Engineer: The target is Cys-tRNA(Pro)/Cys-tRNA(Cys) deacylase from a Bacillota bacterium, and the binder is a 79-residue minibinder. Here are the two sequences we start from.
Target: MKKSSKTNAIRYLEKCSIPHEVIEYDMENEEDLSAQRVSEVSGIPIDMLYKTIVCRGDKTGVILACVPGNSEVDMRKLAKASGNKKVEAVPVKEILSLTGYIRGGVSPIGCKKDYPLYISDTISGKDKICISAGRKGCQIALAPDDLVAVRGAMVCSITKES
Starting binder: SREEEEEELLRVQRFQLRAELRRAKIMRALGESVGKVIEYYERMKKNLELELEELNSPKMRKLYKEIIKEVEEKIKSLQ

A model of the two together, with the target as the first chain:
């Protein structure tokens, strides 16, 4: 539905007057929600795609990690950056209740609660990145320094070594 | 190289601090008062000064001093 309501992430960016582009593509019949498949379907270069992983730290509770779509979160690095002894991904079944978003559609913007956000330091070398808009088949392109500013995020090294 | 690693750390930190400076504009767009923005900048300055005391890198210290000066100028302009 092209007229589906704006997501929380889109409304927040509009309220903040942050320049952004909404990129829609047909994922209606796709079971593979990976960044690689999103890149193939949408035409967005894979290195622009960032995914958001909902995690839980033993000291902080829920936190968000935003990393390149083709990278994995390093939970030890994330624990160190966030002041936790241990961090792990939350079970998929908890994502909706914690964030208001579905699995594979978590945006780092507009969650139900203002969870701390940690972003991979790879964004500092990019003009634009793409993040989920909060629904299937919808990405938001924006300047990464705007994402950091709008969320008060911490830029840090949190991806696994290749 | 070690020099390349140091320059990358500096670039990332500059990126982070510049974004923190920009956050005040977003706070105003969200309807925060001038007083809240001043409080934000004052807290930022305090944190930067504490971190500066622990820094040994001349280039990183220079970056922090530059950002602190910009924060001070922002506070003054709002008062």
């Amino acid at each position: 539905m092209k007229k589906s309501s704006k997501t929380n992430a889109i409304r927040y960016l509009e309220k903040c007057s942050i320049p952004h582009e909404v990129i829609e593509y047909d994922m209606e019949n796709e079971e593979d929600l990976s960044a690689q498949r999103v890149s193939e379907v949408s035409g967005i270069p894979i290195d622009m795609l960032y995914k958001t992983i909902v995690c839980r730290g033993d000291k902080t509770g829920v936190i968000l990690a935003c990393v390149p779509g083709n990278s994995e979160v390093d939970m030890r690095k994330l624990a160190k950056a966030s002041g936790n002894k241990k961090v792990e991904a939350v079970p998929v079944k908890e994502i909706l209740s914690l964030t208001g978003y579905i699995r594979g559609g978590v945006s780092p913007i507009g969650c139900k609660k203002d969870y701390p956000l940690y972003i991979s330091d790879t964004i500092s070398g990019k003009d634009k990145i793409c993040i989920s808009a909060g629904r299937k088949g919808c990405q938001i392109a924006l300047a990464p320094d705007d994402l950091v500013a709008v969320r008060g995020a911490m830029v840090c090294s949190i991806t696994k070594e290749s | 190289s070690r020099e390349e690693e140091e320059e990358e750390l500096l670039r990332v930190q500059r990126f982070q601090l510049r974004a923190e400076l920009r956050r005040a504009k977003i706070m105003r767009a969200l309807g925060e008062s001038v007083g809240k923005v001043i409080e934000y900048y004052e807290r930022m300055k305090k944190n930067l000064e504490l971190e500066l005391e622990e820094l040994n890198s001349p280039k990183m210290r220079k970056l922090y001093k530059e950002i602190i000066k910009e924060v001070e100028e922002k506070i003054k302009s709002l008062q």
Where on the target does the binder sit?

Analyst: On a surface built from several pieces of the target: helix residues Tyr12, Lys15 and Cys16, the acidic pair Asp145 and Asp146, the stretch from Val148 to Arg151, and the strand residues Met154 and Val155. The binder's helix 1 supplies most of the starting contacts. Phe15 reaches Ser124, Asp145, Val148 and Val155, among others. Arg22 forms salt bridges with Asp145 and Asp146, while Ile26 and Leu30 cover the area around Cys16. Everything said here about binding is computed from predicted structures; none of it has been measured.

Engineer: Take the first trial, Q16V, in the middle of binder helix 1. Does it give better affinity for the target than the starting design has?

Analyst: No, the predicted affinity is poorer, so the starting design remains the working design. Gln16 hydrogen-bonds through its side chain to the backbone of target Ala153 and Val155, and also rests against Val155. Val16 keeps only that last contact. The likely reason is polarity: valine's side chain cannot form hydrogen bonds.

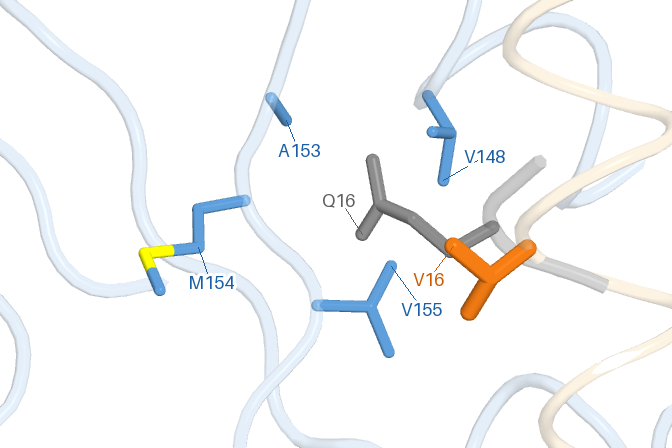
Close-up of Q16V, with the old side chain gray, the new one orange, and target residues Val148, Ala153, Met154 and Val155 blue. Here and below, any dashes link polar atoms that lie close in one sampled model; the text follows the consensus of the predictions, so the two can differ.

Engineer: The next trial combines R11K, V12L and R23F on helix 1 with M44I on helix 2. How does that variant fare against the working design?

Analyst: Far worse, by prediction, and it is dropped. The model does not settle on a reliable way for it to bind, so there are no new contacts to read. Before the change, Arg11 hydrogen-bonds to Ser124, Val12 touches Asp121, and Arg23 hydrogen-bonds to the backbone of Ala149 and Val150. Met44 has no steady contact. Four edits arrive together, so none can be singled out for blame.

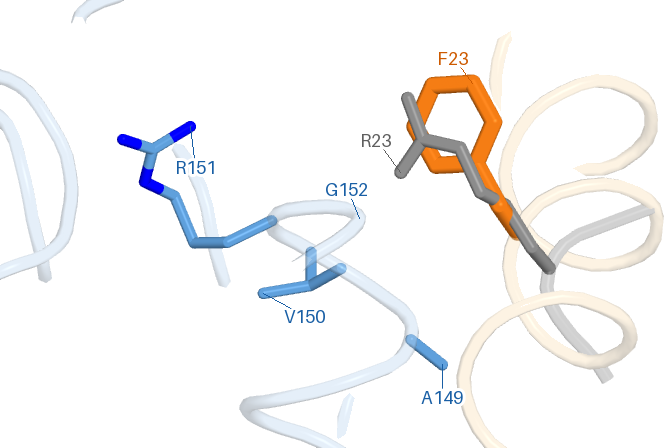
Close-up of R23F, laid onto the earlier design's pose, with target residues Ala149, Val150, Arg151 and Gly152.

Engineer: Now R23F by itself. Does it reduce how well the binder holds onto the target?

Analyst: Yes, the hold is predicted to weaken, though less drastically than in the combination, and the working design stays. Arg23 loses its hydrogen bonds to the backbone of Ala149 and Val150 and its contact with Gly152; Phe23 only grazes Ala149. Phenylalanine has no polar side-chain group to replace those bonds, which may be the cost. Ala19 and Arg22 each gain a contact nearby, but Leu30 loses Tyr12.

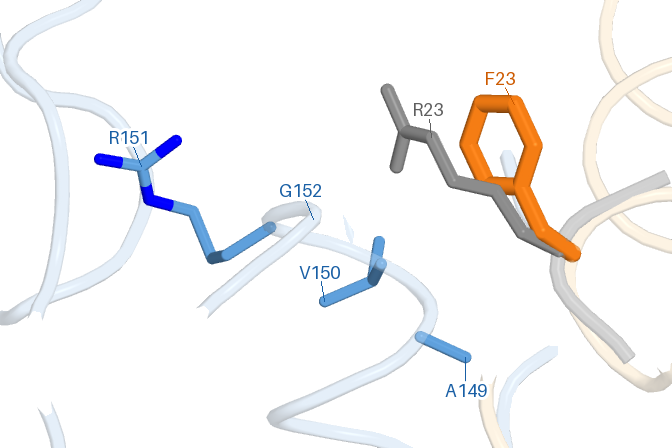
Close-up of R23F with target residues Ala149, Val150, Arg151 and Gly152.

Engineer: A19K puts a long, charged side chain on the same helix. Could it boost the binder's avidity for the target?

Analyst: No, it is expected to cut binding severely, so the edit is not kept. Ala19 is a small residue resting on target Val148. With Lys19 the prediction finds no dependable pose. A plausible reading is that this spot has little room for a side chain so much larger and charged.

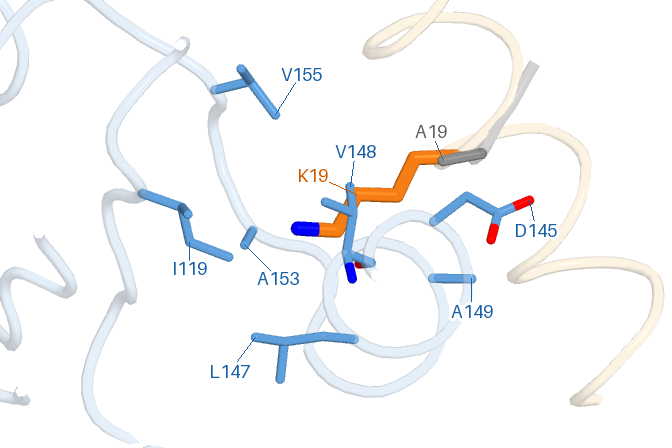
Close-up of A19K, laid onto the earlier design's pose, with target residues Ile119, Asp145, Leu147, Val148, Ala149, Ala153 and Val155.

Engineer: The next trial makes four edits on helix 1: R11D, F15I, Q16R and R22Y. Beneficial, detrimental or neutral?

Analyst: Detrimental by a wide margin, according to the model, and the working design is unchanged. Again no trustworthy pose emerges. The set replaces Arg11 at Ser124, the broad contact of Phe15, the backbone hydrogen bonds of Gln16, and the salt bridges from Arg22 to Asp145 and Asp146. Losing positive charge beside two aspartates could well hurt, but the trial cannot separate that from the other three changes.

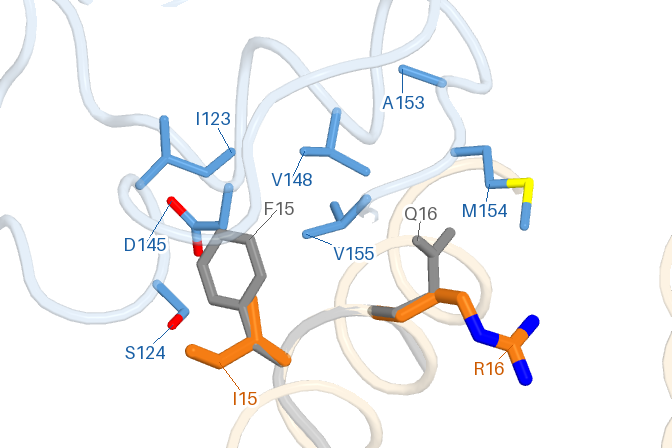
Close-up of F15I and Q16R, laid onto the earlier design's pose, with target residues Ile123, Ser124, Asp145, Val148, Ala153, Met154 and Val155.

Engineer: Another group of four on helix 1: R11L, V12A, A19L and I26E. Does it strengthen the hold on the target?

Analyst: No, binding is predicted to become far weaker, and the group is set aside. No credible pose is found. Ile26 normally lies against Cys16, Ile18, Ala149 and Val150, a largely nonpolar patch where a charged glutamate looks out of place. That is a suspicion rather than a finding, since Arg11, Val12 and Ala19 change at the same time.

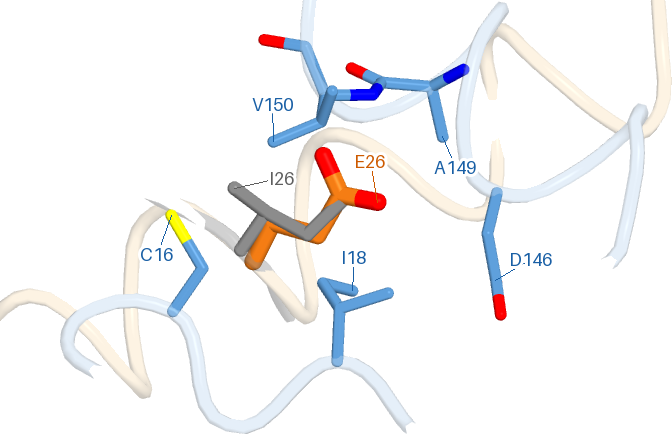
Close-up of I26E, laid onto the earlier design's pose, with target residues Cys16, Ile18, Asp146, Ala149 and Val150.

Engineer: What about F15R, R22L, A29I and L30M together? Is the predicted affinity better than the working design's?

Analyst: No, it is much poorer, and the working design carries on. The prediction cannot place this variant with any assurance. The edits touch Phe15's wide contact, Arg22's salt bridges, and the contacts of Ala29 and Leu30 around Cys16. Putting a charge where the aromatic ring sat may contribute, but the group does not isolate it.

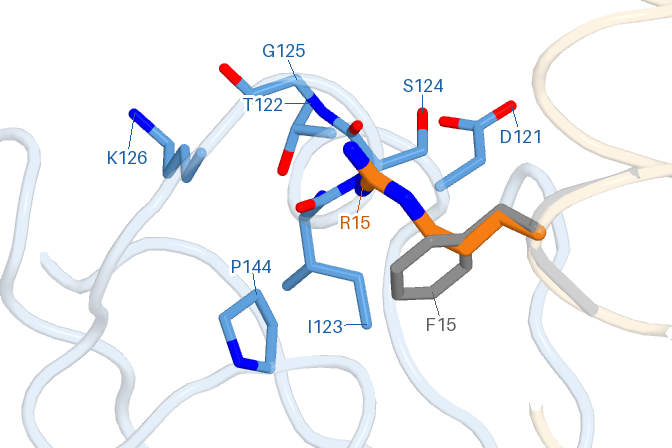
Close-up of F15R, laid onto the earlier design's pose, with target residues Asp121, Thr122, Ile123, Ser124, Gly125, Lys126 and Pro144.

Engineer: F15A tests that position alone. How does it fare?

Analyst: Far worse in the predictions, so Phe15 stays. In the working design it touches Ile123, Ser124, Pro144, Asp145, Val148 and Val155, more target residues than any other binder side chain reaches. With Ala15 there is no reliable pose. Alanine is probably too small to fill the space the ring occupies.

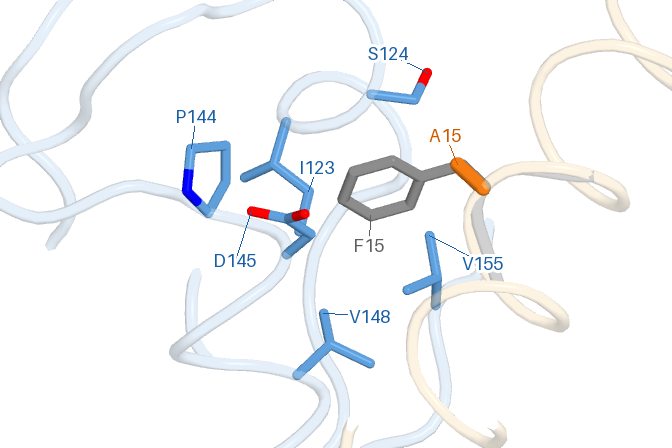
Close-up of F15A, laid onto the earlier design's pose, with target residues Ile123, Ser124, Pro144, Asp145, Val148 and Val155.

Engineer: E8H lies near the start of helix 1, where Glu8 has no steady contact with the target. Does the edit reduce the binder's hold?

Analyst: No, the hold is predicted to become firmer, and E8H is carried forward in the new working design. His8 forms a hydrogen bond to target Asp121. The edit also removes a negative charge from the neighborhood of that acidic residue, which may help. Arg22 and Arg23 each pick up a contact with Ala149.

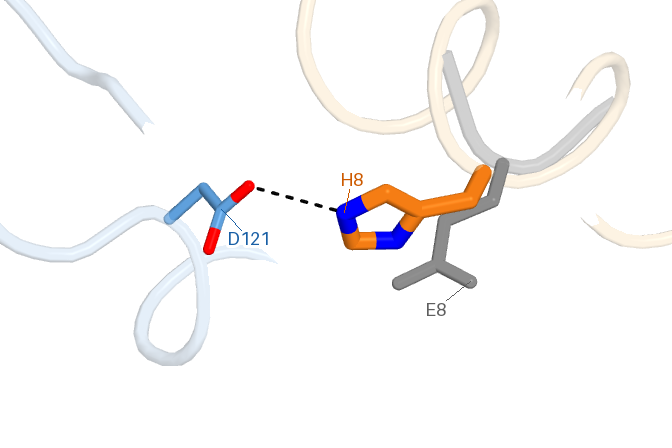
Close-up of E8H with target residue Asp121.

Engineer: With His8 in place, the next trial is A19D. Could it boost avidity?

Analyst: No, it likely reduces binding greatly, and Ala19 is retained. The small alanine rests on Val148, with Asp145 and Asp146 close by. Asp19 leaves the model without a dependable pose. Adding a negative charge near two others is a reasonable explanation, and with A19K also failing, neither sign of charge looks welcome here.

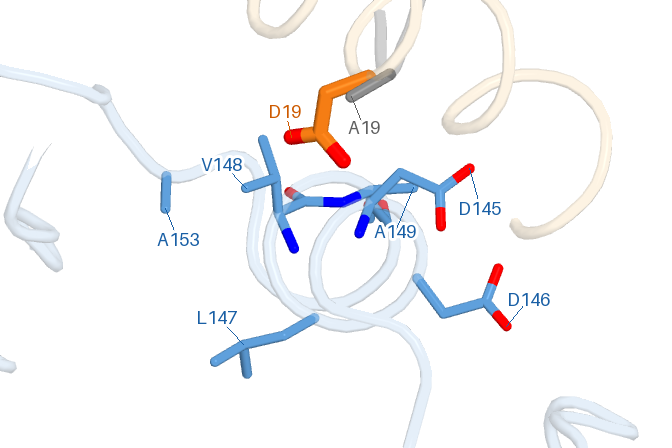
Close-up of A19D, laid onto the earlier design's pose, with target residues Asp145, Asp146, Leu147, Val148, Ala149 and Ala153.

Engineer: Back to position 23 with R23E. Which label fits: beneficial, detrimental or neutral?

Analyst: Detrimental, and strongly so, by prediction; the working design keeps Arg23. That arginine hydrogen-bonds to the backbone of Ala149 and Val150 and lies against Ala149 and Gly152. Glu23 makes only faint contact with Ala149 and Gly152. The reversed charge, not far from the target's acidic pair, may add to the loss.

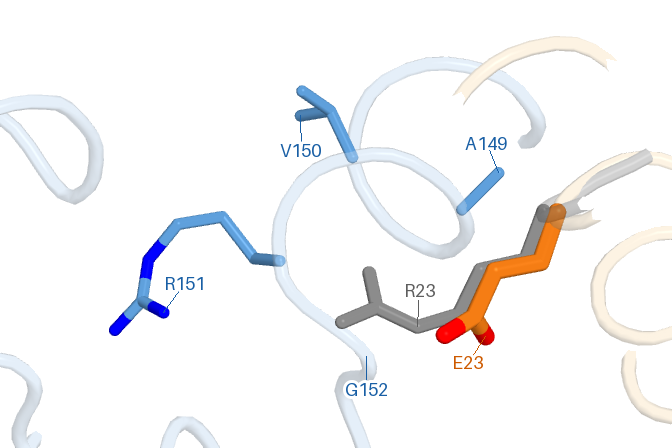
Close-up of R23E with target residues Ala149, Val150, Arg151 and Gly152.

Engineer: And R23I, at the same position? Does it strengthen the hold?

Analyst: Yes, it is predicted to strengthen binding, and it joins E8H in the working design. The contacts do not readily explain this. Ile23 touches Ala149 but gives up the backbone hydrogen bonds and the contact with Gly152. Ala19 and Arg22 gain contacts with Asp145, while Arg22 loses Ala149 and Leu30 loses Tyr12. So those hydrogen bonds appear dispensable here, even though R23F, tried before E8H, did worse without them.

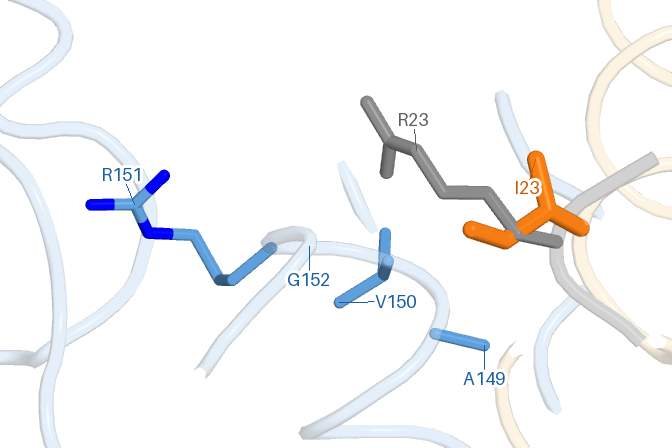
Close-up of R23I with target residues Ala149, Val150, Arg151 and Gly152.

Engineer: Next is F15I alone, which swaps the ring for a smaller greasy side chain. Does it give better affinity than the working design?

Analyst: No, the predicted affinity is far poorer, and Phe15 remains. Ile15 still touches Ile123 and Ser124 but no longer reaches Pro144, Asp145, Val148 or Val155. Isoleucine is smaller than phenylalanine, so lost coverage is the likely cause. His8 gains closer contact with Asp121, which evidently does not make up for it.

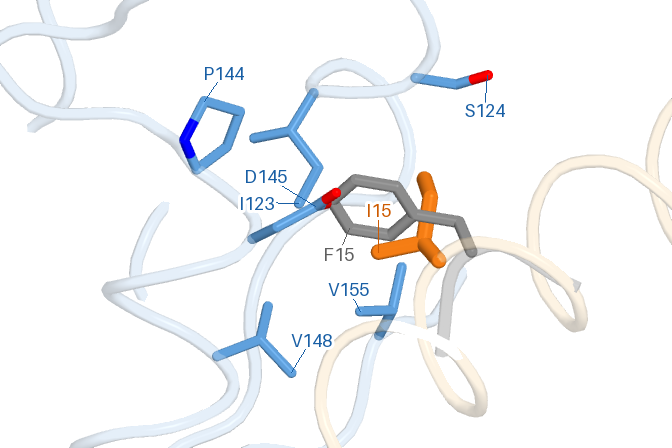
Close-up of F15I with target residues Ile123, Ser124, Pro144, Asp145, Val148 and Val155.

Engineer: Q13M is also on helix 1, but at a residue with no steady contact with the target. How does this variant fare?

Analyst: Far worse, by prediction, so Gln13 stays. The contacts give no explanation: neither Gln13 nor Met13 steadily touches the target, and no other contact is seen to change. The result is best held as an unexplained warning about this position.

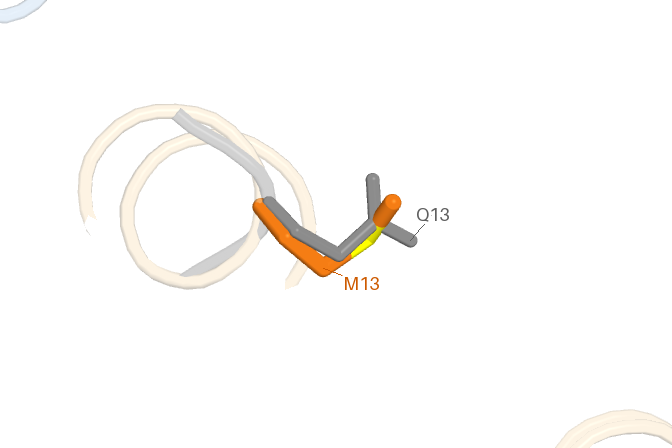
Close-up of Q13M, with no target residue close enough to be drawn.

Engineer: R11L is next. Does it reduce the hold on the target?

Analyst: Yes, the hold is predicted to be weaker, and the edit is not adopted. Arg11 hydrogen-bonds to target Ser124, whereas Leu11 scarcely meets it. A leucine side chain cannot form that bond, which probably accounts for the drop.

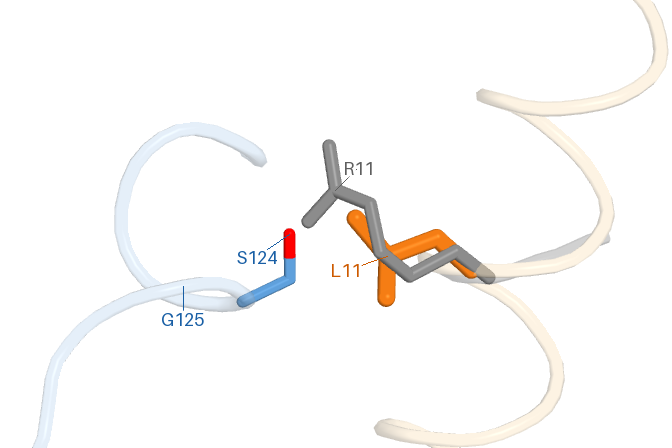
Close-up of R11L with target residues Ser124 and Gly125.

Engineer: The following trial brings in F15I, Q16N, L17R and I23Y together. Could this set boost avidity?

Analyst: Yes, it likely boosts binding by a large margin, and all four edits enter the working design. The binder shifts in its predicted pose. Ile15 now touches only Ser124, and Asn16 keeps a hydrogen bond to the backbone of Val155 but not the one to Ala153. Tyr23 reaches Ala149, Arg151 and Gly152, more than Ile23 did. Arg18 gains a salt bridge with Asp145 as Arg22 gives its own up, and Arg17 has no steady contact. The broader reach of Tyr23 may help, but credit belongs to the set. F15I failed alone, so its acceptance here seems to depend on its companions.

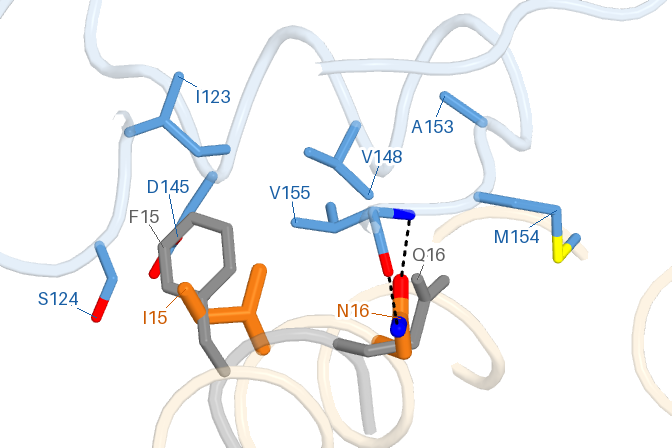
Close-up of F15I and Q16N with target residues Ile123, Ser124, Asp145, Val148, Ala153, Met154 and Val155.

Engineer: In that shifted pose, consider R11A. Beneficial, detrimental or neutral?

Analyst: Neutral: predicted binding is about the same, so the working design keeps Arg11. In this pose Arg11 has only a marginal contact with Ser124, and so does Ala11. With little to lose, a smaller side chain probably matters little. Tyr23 does lose its contact with Ala149, without a clear penalty.

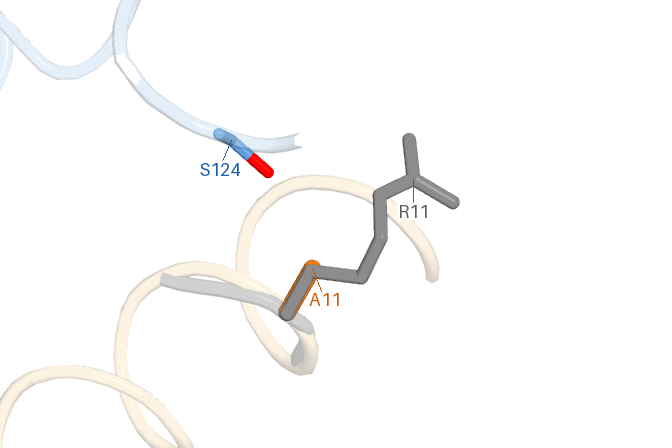
Close-up of R11A with target residue Ser124.

Engineer: Which design stands as the best overall, then?

Analyst: The one carrying E8H, F15I, Q16N, L17R and R23Y relative to the start. It is predicted to bind far better than the starting design, with a confidently modelled interface.
Final binder: SREEEEEHLLRVQRINRRAELRYAKIMRALGESVGKVIEYYERMKKNLELELEELNSPKMRKLYKEIIKEVEEKIKSLQ

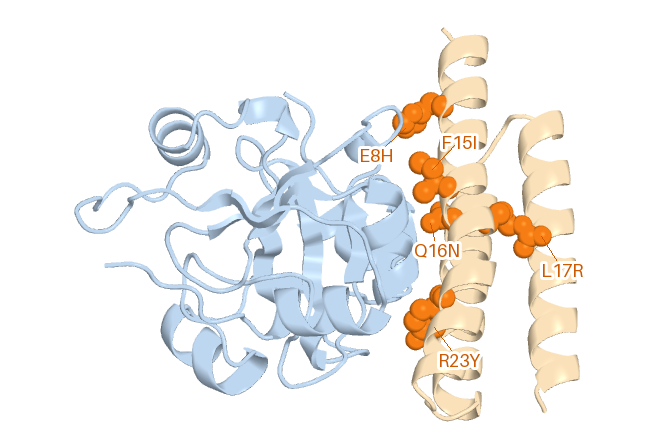
The whole final complex, with the target pale blue, the binder pale orange, and the side chains that differ from the start shown as orange spheres.

Engineer: What does this target want from a binder?

Analyst: The predictions favor a helix that matches small, polar, charged and greasy side chains to different parts of the site. At position 8, histidine suits Asp121 better than glutamate. At 16, a side chain able to hydrogen-bond to the backbone of Val155 is favored: glutamine beats valine, and asparagine works within the successful set. Position 19 should stay small, since lysine and aspartate both fail there.

Near Asp145 and Asp146, positive charge looks suitable. Arg18 and Arg22 pair with them in the final model, although Arg22 was replaced only within groups. Ile26 and Leu30 provide greasy cover around Cys16, and replacements there were likewise never tested alone.

Positions 15 and 23 depend on context. Phe15 should not be trimmed on its own, yet Ile15 is accepted alongside Asn16, Arg17 and Tyr23. At 23, isoleucine improves on arginine and tyrosine belongs to the best set, while glutamate is strongly disfavored and phenylalanine did worse in the original design. Position 11 matters only when the pose lets it bond to Ser124, and Q13M is best avoided, though the reason is unclear.

Helix 2 adds contacts in the final model, including salt bridges from Lys36 to Asp114 and from Glu54 to Lys80. No trial isolates any of them, so keeping them is the cautious choice rather than a demonstrated need.